# Mutations in a helical minibinder against a Corynebacterium SRPBCC domain-containing protein

An acidic surface is a difficult partner, because its carboxylates are well solvated and costly to bury, while its nonpolar patches are small. This site on an SRPBCC domain-containing protein from Corynebacterium, formed by helices and loops rich in glutamate and aspartate, poses that problem to an 81-residue, two-helix binder. All structures and outcomes here are predictions from a structural model, and none has been verified by measurement.

Target sequence: MGKLVGMTREKRGQISANVLSIPTIFDHPRDHVWKFVTTSETLVTFYGSFSGDPASGEVTLIMVEAPDNPGTAVINRCVAPELLDVTLSDGEGNPWSLILKLEALDDDHTRVEFIQDIAGFETMAADVGAGWEFYIDRWVAAMAGEDVEKIAWEDYAPLAQQYEPEVNGSPS

Starting binder sequence: SKEALREILEILKEKRKGYMQISLVYVKEYLELKRKLKTASGEERERIEERMEELKEIINELRRYIAGIMHWMFEIYKLLR

Predicted structure:
């Protein structure tokens, strides 16, 4: 009865003026949230691992769901512990630029804003929104010590339906 | 065996790609109609709205199929780890 009963997930993000924005509150200090997403050994628990020297501006990134398809993360800007601006590439498509902004709400809570420009990618934007909510919720679960593998993609794929009305809504 | 799992994974990857390509065609039509709706009236507007509802149903059904394929891909990746 678990996931078949009353499973209506509401999206947290929005698409406005061709920008996808997903806010999330973490029950952890900002420096802990920052270290969790910028350290390969913790990032791999919910997203993927990286190798190479981040100081060079580029690392090899391997997503946990695509271990045979290494990609690249180009670090455009990094202002620890509050701003990470990266371009991700899986080697088969156009690179995807995204920004993480971290704001300390208090000593034990952090607001993370995920931001991605989706101009030129409108046909994928709704599914991209659902995809990032899936991975961000895995991030939350990993930091809480919860079983990340219990977060099922099929519970998140339908979020695209909630994003779709917001796509192609040009600002006036 | 792991060899069999890798063969199944490649089949699932191809199915996912095919369904995604089909879905993107329908999403493109949906977005084009959404733009036309801004200036449509009368019977044309009604026809556009009706087609958009049909497309929404098709797209969401494709999303469910793709999600099912992705579920199996994730399970196989866990076994291959």

Each step mutates the running best. Mutated residues always belong to the binder, and their contact partners to the target.

## Step 1: valine 27 to isoleucine

Val27, in the first helix, rests against target Thr123. The sequence containing isoleucine is predicted to bind more tightly and becomes the running best. Ile27 keeps the same partner, and its extra carbon probably fills the space beside the threonine more completely.

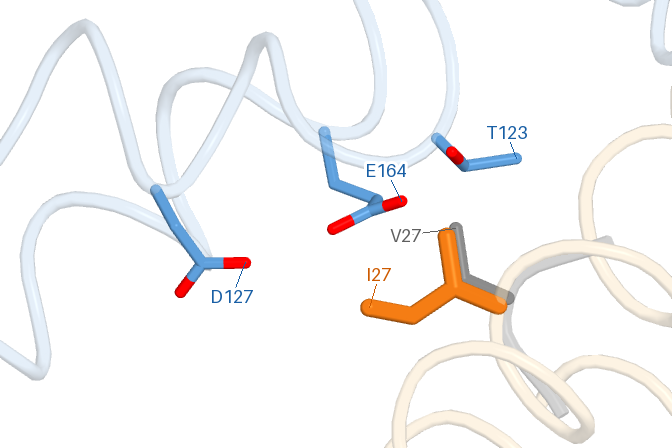
Valine 27 to isoleucine near Thr123, Asp127 and Glu164, with the old side chain gray, the new one orange and target residues blue. Dashes in these pictures mark polar contacts in a single prediction; a bond that most other predictions lack is treated as absent in the text.

## Step 2: leucine 24 to phenylalanine, tyrosine 30 to lysine, methionine 70 to serine

Leu24 contacts target Thr123, Tyr30 lies against Glu164, and Met70, in the second helix, meets Trp153. Bearing these substitutions, the binder is predicted to bind far less strongly, and they are discarded. No reliable pose emerges. Disturbing three packing contacts together may explain the loss, but their shares cannot be separated.

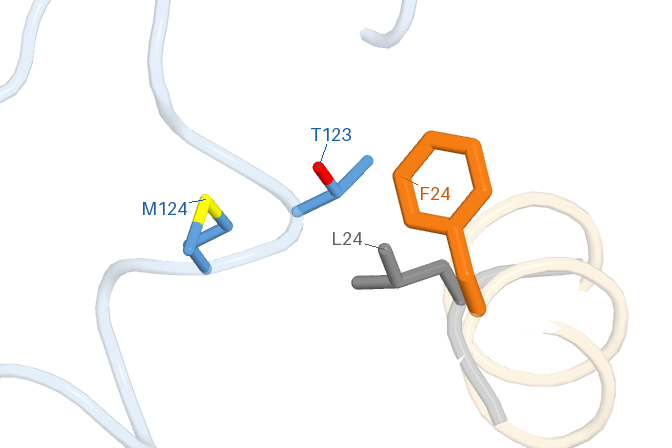
Leucine 24 to phenylalanine, overlaid on the earlier pose, near target Thr123 and Met124.

## Step 3: serine 23 to lysine, lysine 28 to aspartate, arginine 64 to methionine, leucine 79 to alanine

Lys28 grazes target Thr123, and the other three lack a persistent partner. The computed result is a gain, and all four mutations are carried forward. Lys23 forms a salt bridge with target Asp127 and Met64 settles against Pro158, while Asp28 still grazes Thr123 and Ala79 stays uninvolved. The new charge pair and nonpolar contact are plausible contributors, though neither is tested alone.

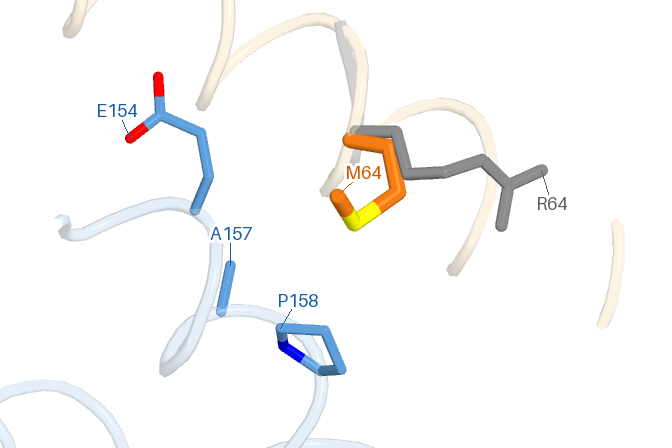
Arginine 64 to methionine near target Glu154, Ala157 and Pro158.

## Step 4: leucine 31 to proline, lysine 34 to leucine

Leu31 fits against target Glu122, Thr123, Val167 and Gly169, and Lys34 hydrogen-bonds to the backbone of Glu164, Pro165 and Val167. Predicted binding is sharply down, so the pair is dropped. Both replacements only brush the loop around target Asn168, and the binder also loses its Tyr30 packing and the hydrogen bond from His71 to target Glu154. Proline probably distorts the helix, and a leucine side chain cannot donate hydrogen bonds.

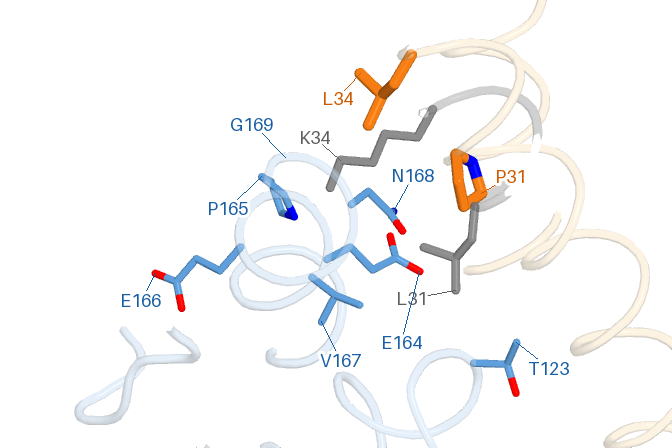
Leucine 31 to proline and lysine 34 to leucine beside target Thr123 and residues Glu164 through Gly169.

## Step 5: leucine 37 to alanine

Leu37 has no lasting contact with the target. In simulations, the variant binds about as favorably as the running best, which is retained. Ala37 is equally detached, suggesting that bulk here matters little.

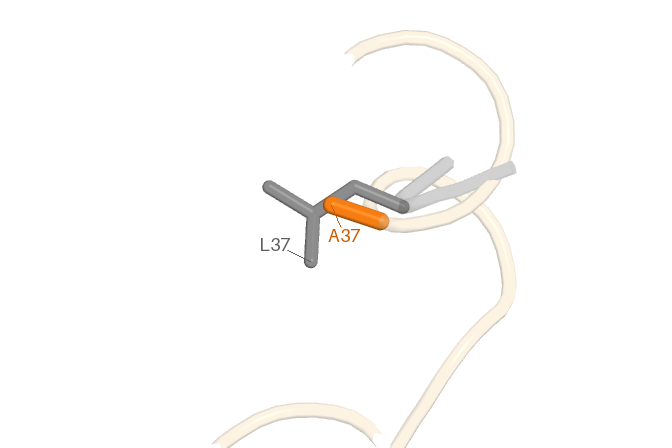
Leucine 37 to alanine, with no target residue close enough to draw.

## Step 6: lysine 38 to aspartate, arginine 63 to glutamine, alanine 67 to leucine

Lys38 skims target Asn168, and Ala67 sits against Glu154. Arg63 forms salt bridges with Asp127 and Glu164 and touches Ala160. Per the model, binding moves steeply downward, and the mutations are set aside. The binder cannot be placed with confidence. Neutral glutamine cannot preserve the salt bridges, and leucine may crowd a close approach.

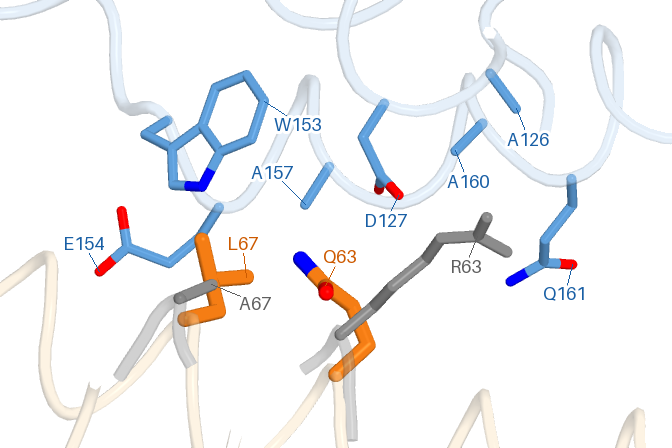
Arginine 63 to glutamine and alanine 67 to leucine, overlaid on the earlier pose, near target Asp127, Glu154 and Ala160.

## Step 7: lysine 38 to asparagine

Lys38 makes only glancing contact with target Asn168. The sequence containing asparagine is predicted to bind with essentially unchanged tightness and is not adopted. The contact disappears, which implies that it contributes little.

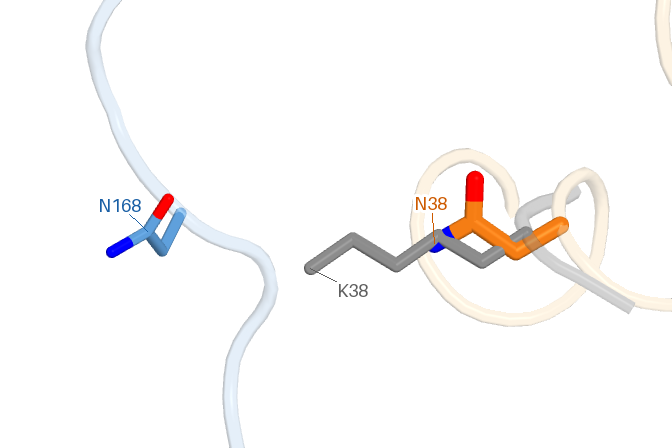
Lysine 38 to asparagine near target Asn168.

## Step 8: leucine 24 to methionine, leucine 37 to alanine, phenylalanine 74 to lysine

Leu24 leans on target Thr123, Leu37 is free, and Phe74 lies against Glu65. With these substitutions, the binder is expected to bind more strongly, and it becomes the running best. Lys74 forms salt bridges with target Glu65 and Glu149, although it also approaches the like-charged Arg138. Met24 lightly touches Thr123 and Met124, Ala37 remains free, and packing by binder Tyr30 and His71 is lost. A cation probably suits this acidic patch better than an aromatic ring, but Met24 may share the credit.

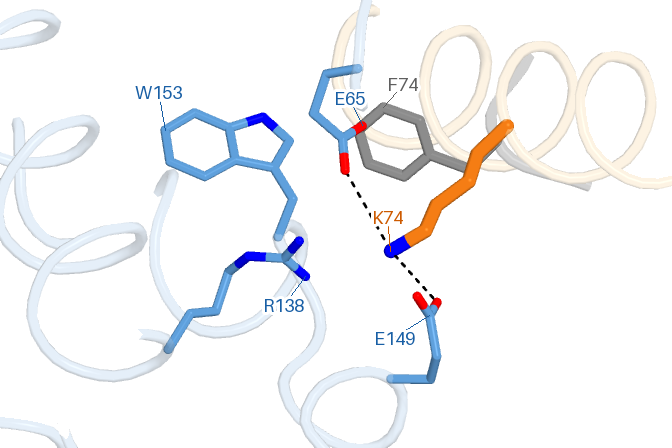
Phenylalanine 74 to lysine among target Glu65, Arg138, Glu149 and Trp153.

## Step 9: leucine 9, lysine 23, arginine 63 and alanine 67, each to asparagine

Leu9 grazes target Asp68, Lys23 pairs with Asp127, Arg63 bridges Asp127 and Glu164, and Ala67 meets Glu154. The computed result is a large loss, and nothing is kept. The pose becomes uncertain, plausibly because both cations serving Asp127 are removed.

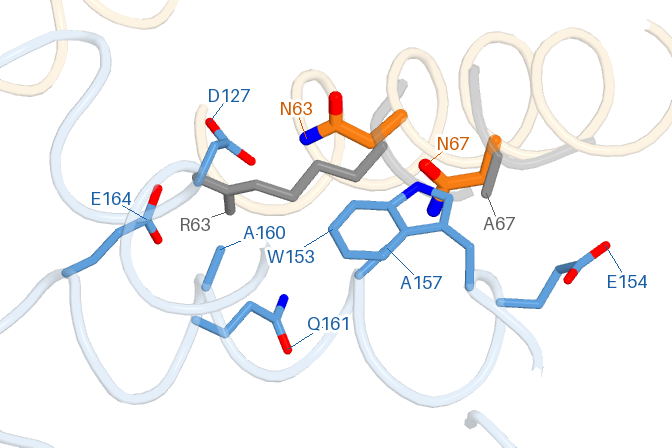
Arginine 63 and alanine 67 to asparagine, overlaid on the earlier pose, near target Asp127, Glu154 and Glu164.

## Step 10: asparagine 60 to glycine

Asn60 lies against target Gln161 and hydrogen-bonds to it. Predicted binding is down by a wide margin, and the running best stands. Gly60 makes no stable contact. Binder Arg35 also loses its hydrogen bond to the backbone of target Ser170, and Lys74 its salt bridge with Glu65. Glycine likely both removes a support and loosens the second helix.

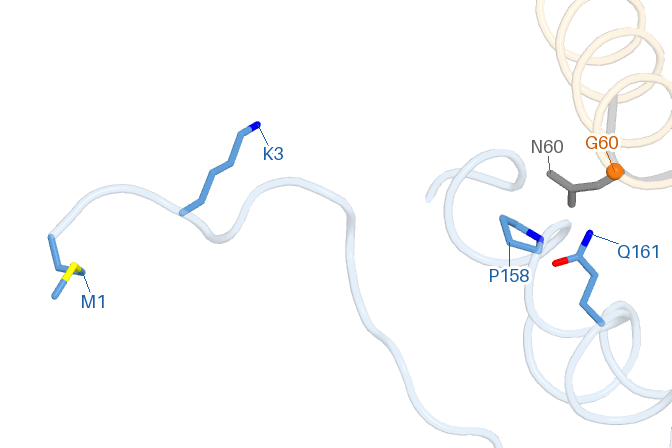
Asparagine 60 to glycine near target Pro158 and Gln161.

## Step 11: methionine 52 to isoleucine

Met52 has no steady partner on the target. The simulated variant binds about as favorably as the running best and is not carried forward. Ile52 has no partner either. Binder Tyr30 regains target Glu164, while Arg35 loses its bond to Ser170 and Lys78 a salt bridge with Glu149, with no evident net effect.

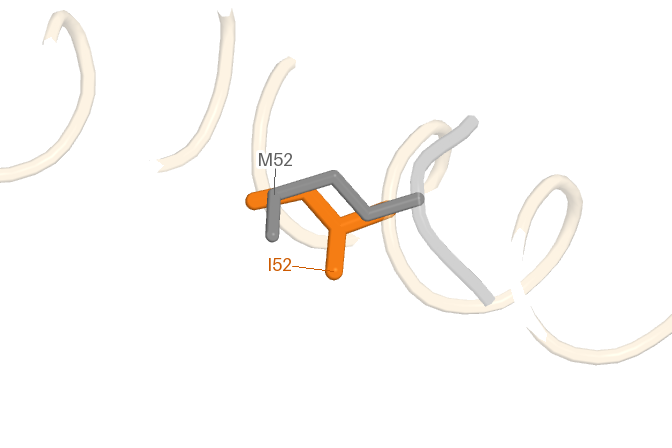
Methionine 52 to isoleucine, with no target residue near enough to show.

## Step 12: isoleucine 27 to alanine

Ile27 rests on target Thr123. Modelled binding moves downward, so isoleucine stays. Ala27 still reaches Thr123, but the pose shifts: binder Met52 meets target Val167, and Lys34 loses all three backbone hydrogen bonds. Together with step 1, this suggests that bulk at position 27 helps seat the first helix.

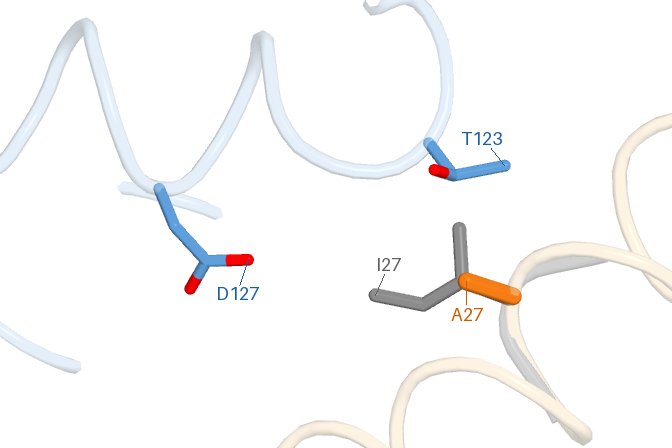
Isoleucine 27 to alanine near target Thr123 and Asp127.

## Step 13: arginine 35 to lysine, asparagine 60 to leucine

Arg35 contacts target Ser170 and Pro171 and bonds to the Ser170 backbone, while Asn60 bonds to Gln161. The sequence containing both mutations is predicted to bind more tightly and becomes the running best. Lys35 only skims Ser170, but Leu60 spreads across target Leu4, Pro158 and Gln161. Gln161 gains hydrogen bonds with binder Lys56 (through a backbone atom) and Arg63, and Tyr30 returns to target Glu164. Wider nonpolar packing is the likelier cause, although leucine is not tested alone.

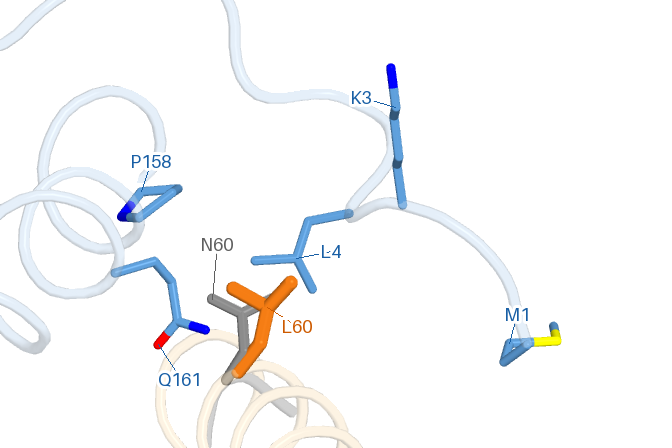
Asparagine 60 to leucine near target Leu4, Pro158 and Gln161.

## Step 14: leucine 31 to isoleucine, glutamate 57 to aspartate, methionine 64 to isoleucine

Leu31 contacts target Glu122, Thr123 and Val167, Glu57 brushes Leu4, and Met64 covers Pro158. Bearing these substitutions, the binder is predicted to bind less strongly, and they are rejected. Ile31 misses Val167, Asp57 loses contact, and Ile64 merely grazes Ala157. Shorter or β-branched side chains apparently lack the necessary reach.

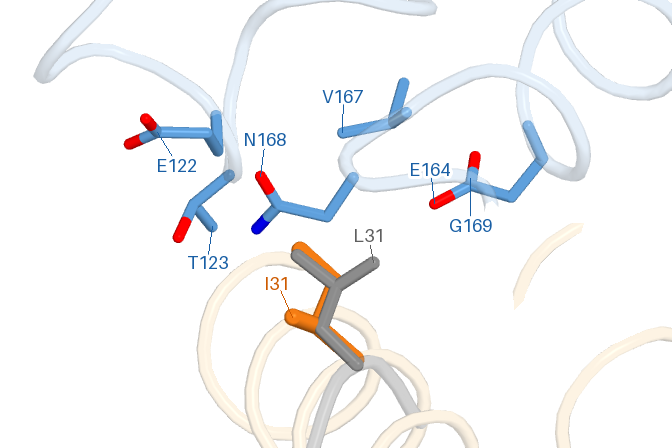
Leucine 31 to isoleucine near target Glu122, Thr123 and Val167.

## Step 15: lysine 34 to tryptophan, arginine 63 to tyrosine, histidine 71 to arginine

Lys34 bonds to the backbone of target Pro165 and Val167, Arg63 engages Asp127, Ala160, Gln161 and Glu164, and His71 bonds to Glu154. The computed result is a large loss, and the variant is discarded. No dependable pose is found. Neutral aromatic rings probably cannot replace the two cations, and the effect of Arg71 is unresolved.

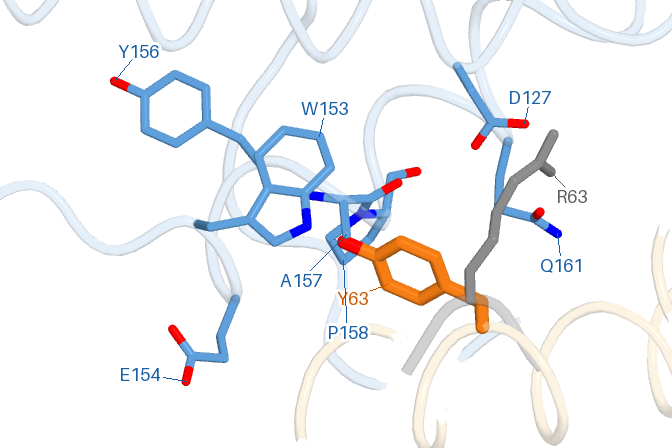
Arginine 63 to tyrosine, overlaid on the earlier pose, near target Asp127, Ala157 and Gln161.

## Step 16: tyrosine 30 to threonine, lysine 35 to glutamate, arginine 63 to tyrosine, lysine 74 to phenylalanine

Tyr30 lies on target Glu164 and Lys35 skims Ser170. Arg63 bridges Asp127 and Glu164, and Lys74 pairs with Glu149. Predicted binding is far down, and none of the mutations is kept. The placement is again unreliable. Removing three cations and adding a carboxylate likely spoils the charge match with this acidic surface.

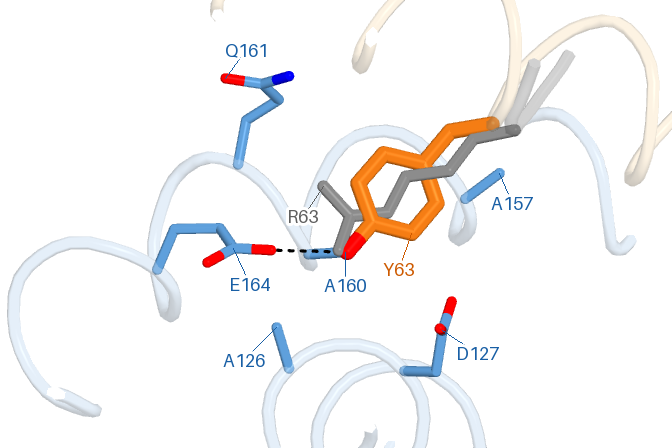
Arginine 63 to tyrosine near target Asp127, Ala160, Gln161 and Glu164.

## Step 17: lysine 23 to isoleucine, leucine 60 to tyrosine

Lys23 pairs with target Asp127, and Leu60 covers Leu4, Pro158 and Gln161. In simulations, the variant binds far less favorably than the running best, which is retained. Neither replacement holds a contact, and both hydrogen bonds to Gln161 vanish along with the packing of binder Tyr30. The lost charge, an oversized ring at position 60, or both may be responsible.

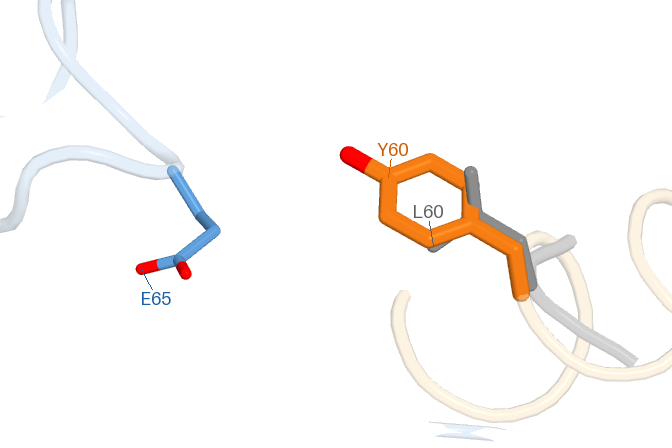
Leucine 60 to tyrosine, with the old binder overlaid on the new pose, near target Glu65.

## What the target favors

The best design overall comes from step 13 and retains the mutations of steps 1, 3 and 8. It is predicted to bind far better than the starting design, with a confidently modelled interface.

Final binder sequence: SKEALREILEILKEKRKGYMQIKMVYIDEYLELKKKAKTASGEERERIEERMEELKEIILELRMYIAGIMHWMKEIYKALR

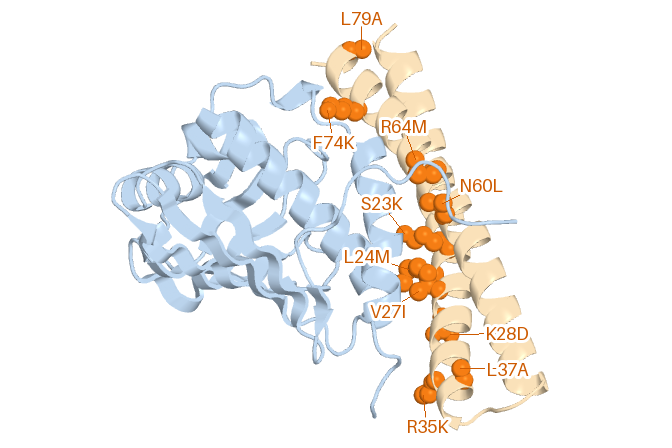
The final complex, with the target pale blue, the binder pale orange and side chains that differ from the start as orange spheres.

The predictions favor long, positively charged side chains facing the target's carboxylates: binder Lys23 at Asp127, Arg63 between Asp127 and Glu164, and Lys74 at Glu149. Every variant lacking Arg63 loses a reliable pose, although each carries other mutations too. Binder Lys34 and His71 add hydrogen bonds to the target's Pro165 and Val167 backbone and to Glu154, respectively.

Between these polar anchors, the predictions favor nonpolar side chains of suitable reach: binder Ile27 and Leu31 on target Thr123, Leu60 and Met64 around Pro158, and Met70 on Trp153. Binder positions 37, 38 and 52 appear tolerant. The model disfavors shrinking position 27 and placing glycine at position 60. Combined mutations also argue against neutralizing the anchoring cations, putting proline at position 31, or introducing aromatic rings at positions 34, 60 and 63.